# Designing a minibinder for a DinB family protein

The binder covers a mostly helical surface of a DinB family protein from Alphaproteobacteria, where charged and polar side chains mingle with hydrophobic ones.

Target sequence: MPNPAYCQAMARYNLWQNDNLITAANTLSEAERHKDRGAFFGSIQRTFSHLAWGDTIWFSRFADIQPPDLAIADSAQYLPEWEAYCLRRKDLDRQILAWAKEVPEAWFNGDLSWYSGAIERDVTKPKFLLVMQFFNHQTHHRGQIHAMLTAAGARPGDTDIPFMPESYAVL

Starting design, a 75-residue minibinder: SDKDVATARRIFEHNYRAFREAYRRFVEALEDGDASDDEIEDALEDLRFDLRDFVFYYRNYLASLRRAREERAAQ

Structure prediction before any mutation:
Amino acid sequence: MPNPAYCQAMARYNLWQNDNLITAANTLSEAERHKDRGAFFGSIQRTFSHLAWGDTIWFSRFADIQPPDLAIADSAQYLPEWEAYCLRRKDLDRQILAWAKEVPEAWFNGDLSWYSGAIERDVTKPKFLLVMQFFNHQTHHRGQIHAMLTAAGARPGDTDIPFMPESYAVL
Amino acid sequence: SDKDVATARRIFEHNYRAFREAYRRFVEALEDGDASDDEIEDALEDLRFDLRDFVFYYRNYLASLRRAREERAAQ
């Protein structure tokens, strides 16, 4: 079951992996980041945008921050420019780390209710399940981005959690 | 390209300014006779993160410069 220690480990892993993907994507041109590669959201840039949108909307349900202005159907247009993505990604990663450091164990005892635009109704689910969804959604879309980056000739870094560098593990 | 270098430069400069501000705030916390240990630790944590981001994006900017030089040399 997810607990504060789980959230802290996954928040550090999230930052490490986002840095790896930004470094790899930075070796590509703007045109290469926007090229339609047949992925679910088409391009590297659009998939990054959706990932940040997803982090923003889920985190808004945990941490009382402003949800994104755009509905899920437009999520790939949330951050259409590379500079805006990089700045937003860093703000998100720091916020997620801070939340993971402060979330009390008792917070996981219960449900979270929210309005789902995707199914157009109120939904109630256990908080631990939503935390699992939050981090799994990140890994899922990072996998799509990793595949596009390697196909484009970029070289994303290592993905294995146990070998996360100490510089990230102590954050 | 020149556009990619300019973009990487703007990101780096944003993070450089954030680092400078974090340093200023940390020094203020150290010099404030009434700042709590928690306030000083929070400012130090912010400084650590902003320094990290500054270094990360400075390296990305240097890499973009290197690629632009290599592109010109290949013409």

Every structure and outcome here is computed, with no affinity measured in the laboratory. Each candidate mutates the running best, initially the starting design, and is compared with it. Mutations always refer to the binder.

## 1. R52A

Problem: What does R52A, in helix 2, do to predicted binding?

Solution: Predicted binding is weaker. Arginine packs against target L15 and forms a salt bridge with target D19, despite lying near the like-charged target K90. Alanine makes no lasting contact, probably because it is too short. R52 stays.

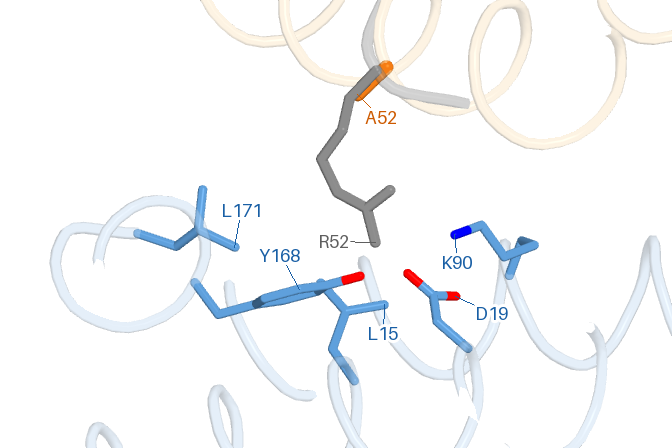
R52A near target L15, D19 and K90, with the old side chain gray, the new one orange and target residues blue. Each close-up shows one of several predicted models, with close polar atoms joined by dashes; some don't hold up in repeat predictions, and the text doesn't count them.

## 2. R10V

Problem: How does R10V, in helix 1, fare?

Solution: It is expected to reduce affinity. Valine still rests against target E83 but cannot reproduce arginine's salt bridge, a likely cause. Binder D4 and N60 also lose contacts. R10 stays.

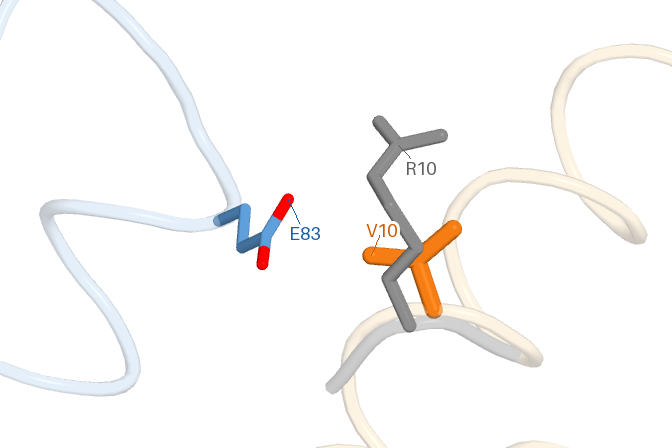
R10V beside target E83.

## 3. D53K and F56V

Problem: What follows from combining D53K and F56V in helix 2?

Solution: This candidate is a far poorer predicted binder and is dropped. Its placement on the target is too uncertain to assign contacts. Lysine replaces an aspartate paired with target K90 and R94, inviting repulsion, while valine removes a ring lying on target D19 and I22. Either could be responsible.

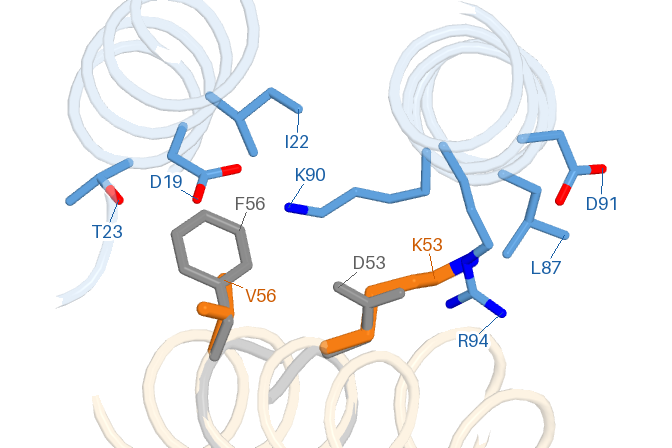
D53K and F56V laid onto the earlier design's pose, near target D19, I22, K90 and R94.

## 4. R10E

Problem: What happens when R10E reverses a charge?

Solution: The candidate is predicted to bind worse. The salt bridge with target E83 gives way to neighboring negative charges. Together with R10V, this suggests that the position prefers a positive charge. R10 remains.

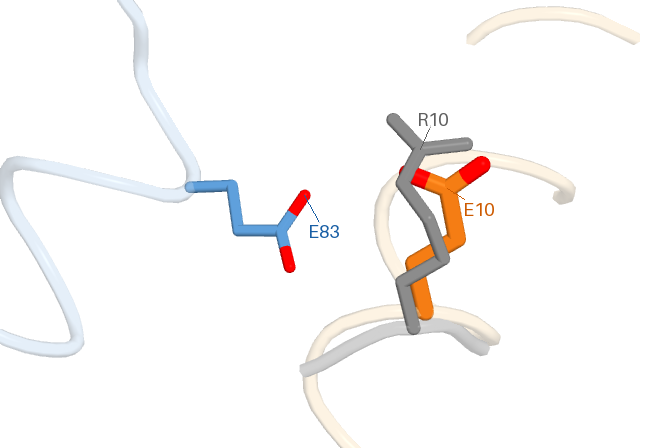
R10E next to target E83.

## 5. F56Q

Problem: How does F56Q change predicted affinity?

Solution: It is predicted to impair binding. Glutamine still lies against target D19 but loses target I22, whose hydrophobic side chain probably suits phenylalanine better. Contacts also shift around binder D46, F49 and D53. F56 is kept.

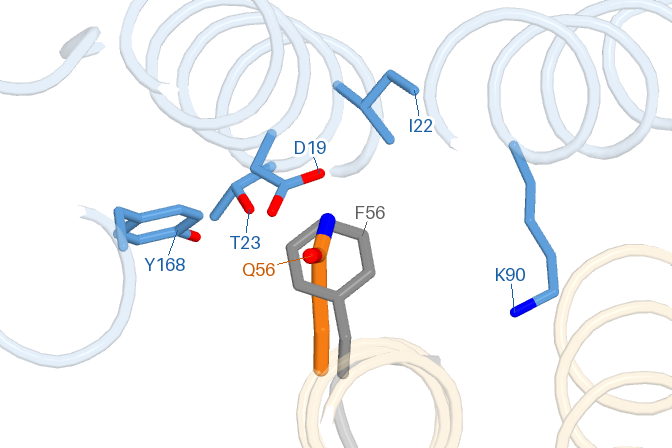
F56Q near target D19, I22 and T23.

## 6. Y57E and N60Q

Problem: What do Y57E and N60Q do together in helix 2?

Solution: Predicted binding is much stronger. Tyrosine lay against target C86 and K90; glutamate keeps the K90 contact and adds a salt bridge, while binder D53 loses its own to that lysine. N60 touched target N26 and hydrogen-bonded to its backbone, whereas the longer glutamine hydrogen-bonds to target T23 and N26 and packs against T23. Neither mutation is tested alone, so the credit cannot be divided. Both enter the running best.

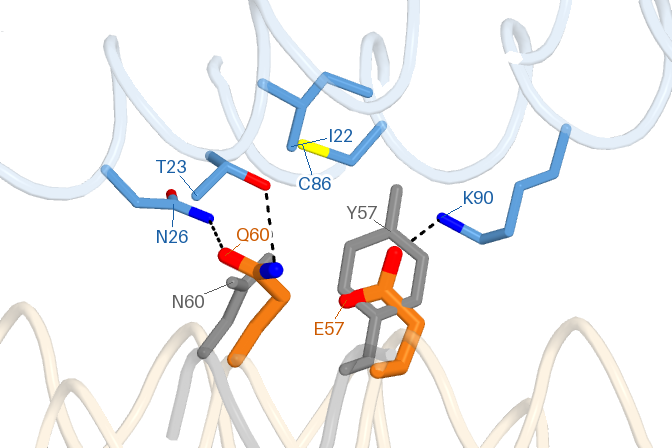
Y57E and N60Q with target T23, N26, C86 and K90.

## 7. R52Q and E57K

Problem: How does R52Q combined with E57K compare?

Solution: The pair is expected to reduce affinity. Q52 meets target S167, giving up arginine's packing with target L15 and L171 and its salt bridge with target D19. K57 only grazes target C86 and K90 and cannot pair with the lysine as glutamate did. Either loss may matter, and neither mutation is kept.

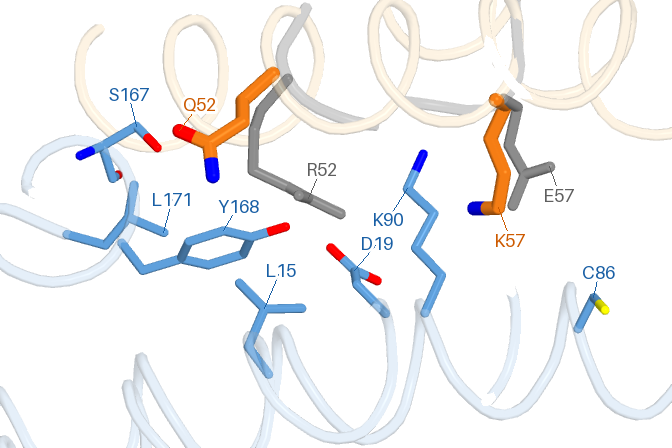
R52Q and E57K near target L15, D19, K90, S167 and L171.

## 8. R48L and F49W

Problem: What is the effect of R48L and F49W in helix 2?

Solution: Predicted binding is about the same. L48 removes a like charge near target K101 but finds no stable contact. W49 retains phenylalanine's packing against target R94 and L97, exchanging target L171 for L15 and D93. A larger ring appears to fit, at least in this pairing. The running best stands.

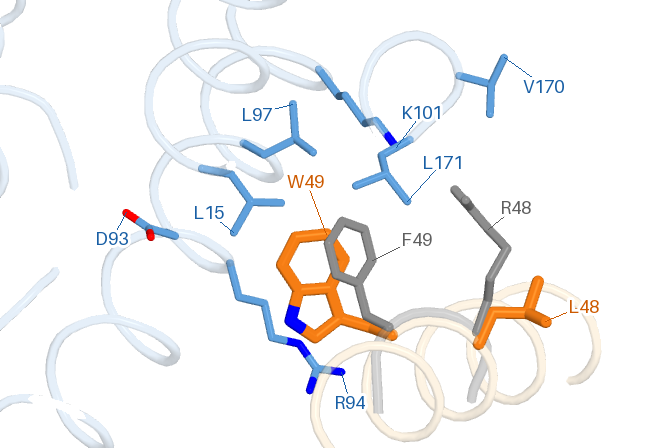
R48L and F49W near target L15, D93, R94, L97 and K101.

## 9. N15F

Problem: What does N15F, in helix 1, do?

Solution: It leaves predicted affinity essentially unchanged. Asparagine only brushes target L87 and K90, while phenylalanine packs against them. Binder I11 also gains target L87, and R52 loses target L15. Extra packing need not bring a net gain, and N15 stays.

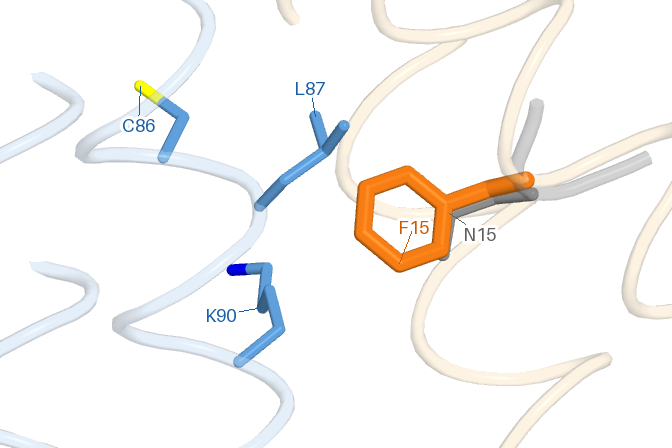
N15F beside target L87 and K90.

## 10. R10F and F56K

Problem: How do R10F and F56K fare together?

Solution: The candidate is predicted to bind far worse and is discarded. F10 touches target E83 without arginine's salt bridge. K56 forms a salt bridge with target D19 but loses target I22. The new charge pair apparently cannot offset the losses, whose separate costs are unknown.

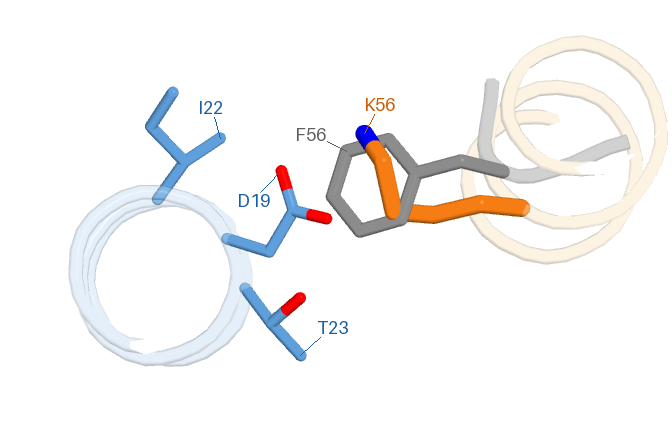
F56K near target D19, I22 and T23.

## 11. E45I and F56K

Problem: What if E45I, also in helix 2, accompanies F56K?

Solution: Predicted binding is much weaker. I45 packs against target K101 in place of a salt bridge. K56 touches target D19, again loses target I22, and sits near the positive target K90. The shared F56K is a plausible cause in both candidates but is never isolated. Both mutations are dropped.

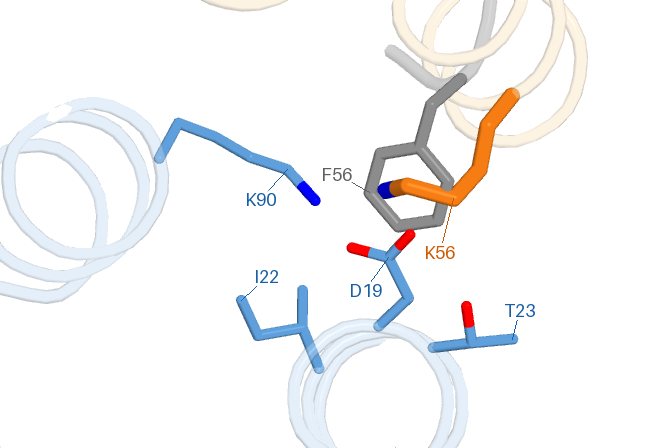
F56K with target D19, I22 and K90.

## 12. R48K and F56A

Problem: What comes of R48K with F56A?

Solution: The pair is predicted to impair binding severely and is not kept. K48 preserves the charge but, unlike arginine near target K101, has no persistent target neighbor. A56 loses the packing against target D19 and I22. Given F56Q, the missing ring is the likelier cause.

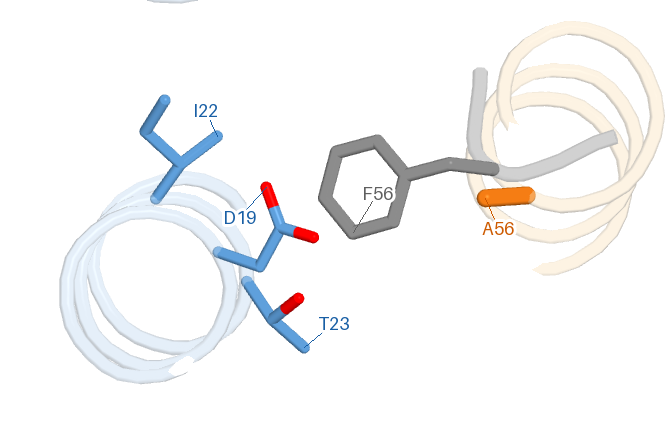
F56A facing target D19, I22 and T23.

## 13. E45R and F49N

Problem: How does the combination of E45R and F49N perform?

Solution: It is a much poorer predicted binder. R45 turns a salt bridge with target K101 into a meeting of like charges. N49 loses phenylalanine's packing against target R94 and L97 and only skims target L171. Binder E57 also parts from target K90. Repulsion and lost packing may both contribute, and the running best stands.

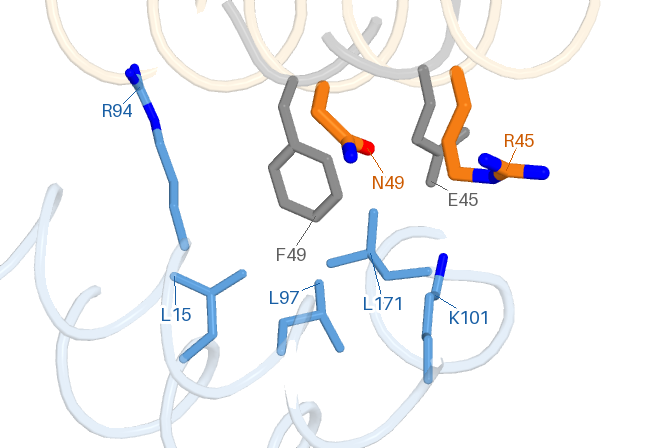
E45R and F49N near target R94, L97, K101 and L171.

## 14. D4A and E57L

Problem: What do D4A, in helix 1, and E57L change?

Solution: Predicted affinity holds roughly level. D4 only brushes the target around S29 and E30, so alanine has little to lose. L57 gives up the salt bridge and most contact with target K90, but binder D53 pairs with that lysine instead of target R94, perhaps compensating. Neither mutation is adopted.

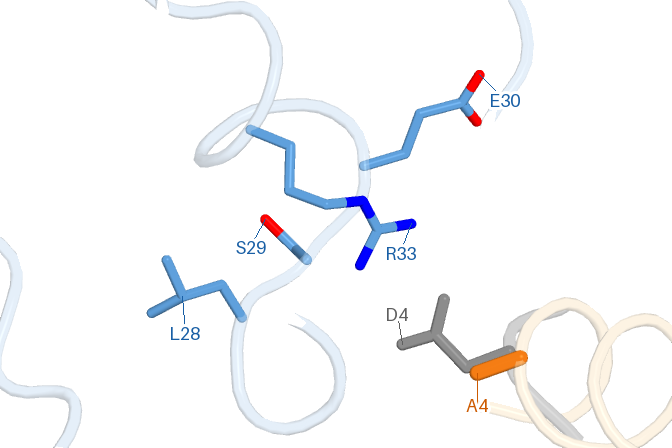
D4A near target L28, S29, E30 and R33.

## 15. D53H

Problem: What is the effect of D53H alone?

Solution: It is expected to enhance affinity and joins the running best. Histidine keeps the packing against target K90 but loses aspartate's salt bridge with target R94, which binder D46 now pairs with. Binder N15 gains a hydrogen bond to target K90 and F49 packs against it, while E57 lets go. Similar shifts occur in poorer predicted binders, so the contacts do not fully explain the gain.

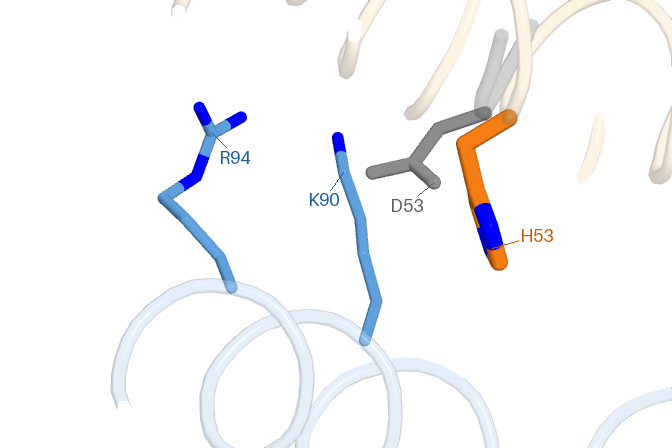
D53H beside target K90 and R94.

## 16. I11F and F49S

Problem: How do I11F, in helix 1, and F49S fare together?

Solution: The candidate is predicted to bind far worse and is set aside. No reliable bound arrangement emerges. Phenylalanine might crowd the spot where I11 meets target E83 and C86, while serine removes the ring lying against target K90, R94 and L97. Their effects cannot be separated.

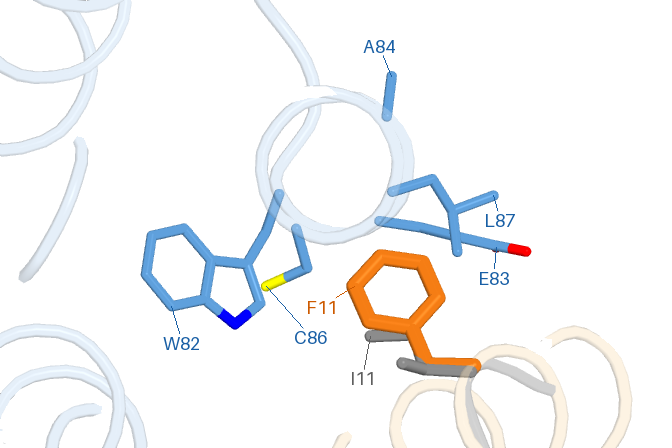
I11F laid onto the earlier design's pose, near target E83, C86 and L87.

## 17. N15S and R52F

Problem: What results from N15S with R52F?

Solution: Predicted binding is little changed, so neither is adopted. S15 loses asparagine's hydrogen bond to target K90. F52 gives up target L15 and the salt bridge with target D19, but packs against target S167, Y168 and L171. Unlike alanine or glutamine, a large ring may supply enough packing to replace arginine.

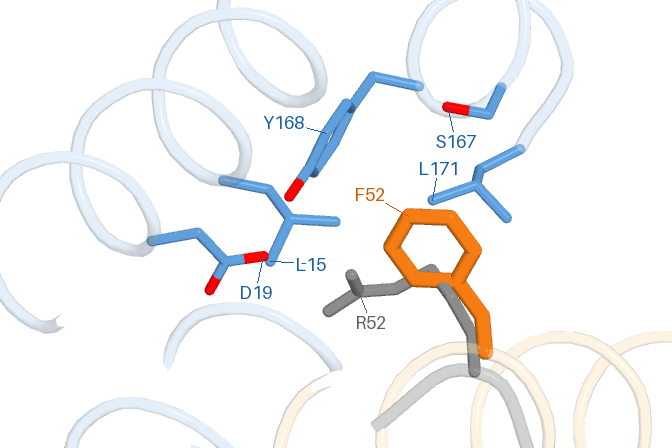
N15S's companion mutation R52F near target D19, S167, Y168 and L171.

## What this target wants

The overall best is candidate 15, carrying D53H, Y57E and N60Q. It is predicted to bind far better than the starting design, and its interface is modelled with confidence.

Final sequence: SDKDVATARRIFEHNYRAFREAYRRFVEALEDGDASDDEIEDALEDLRFDLRHFVFEYRQYLASLRRAREERAAQ

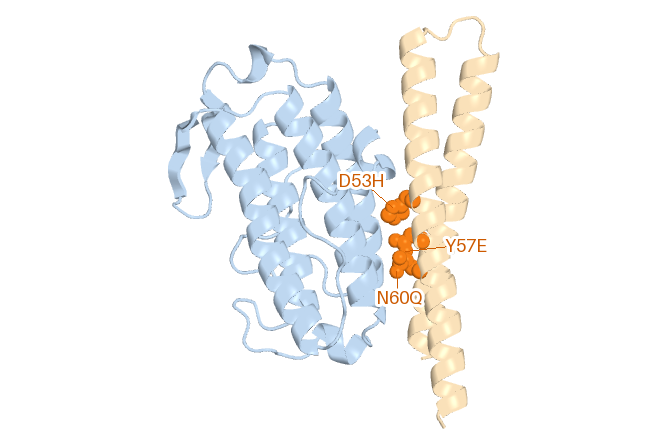
The whole final complex, with the target pale blue, the binder pale orange and side chains that differ from the start as orange spheres.

The predictions favor an aromatic binder F56 against target D19 and I22, and a positive R10 opposite target E83. Binder position 52 appears to need a large side chain, either arginine or, as tested alongside N15S, phenylalanine. Paired mutations also point to an aromatic ring at 49, against target R94 and L97, and an acidic residue at 45, facing target K101.

Histidine is favored over aspartate at binder position 53, beside target K90. E57 and Q60 are favored as a pair, although only Q60 retains its contacts, with target T23 and N26, in the final model. Binder positions 4, 15 and 48 seem more tolerant.

The predictions argue against small or polar replacements at binder positions 49 and 56, alanine at 52, and loss of the positive charge at 10. New positive charges at 45, 53 and 57, facing the target's lysines and arginine, also look unfavorable, though each is tested only in combination.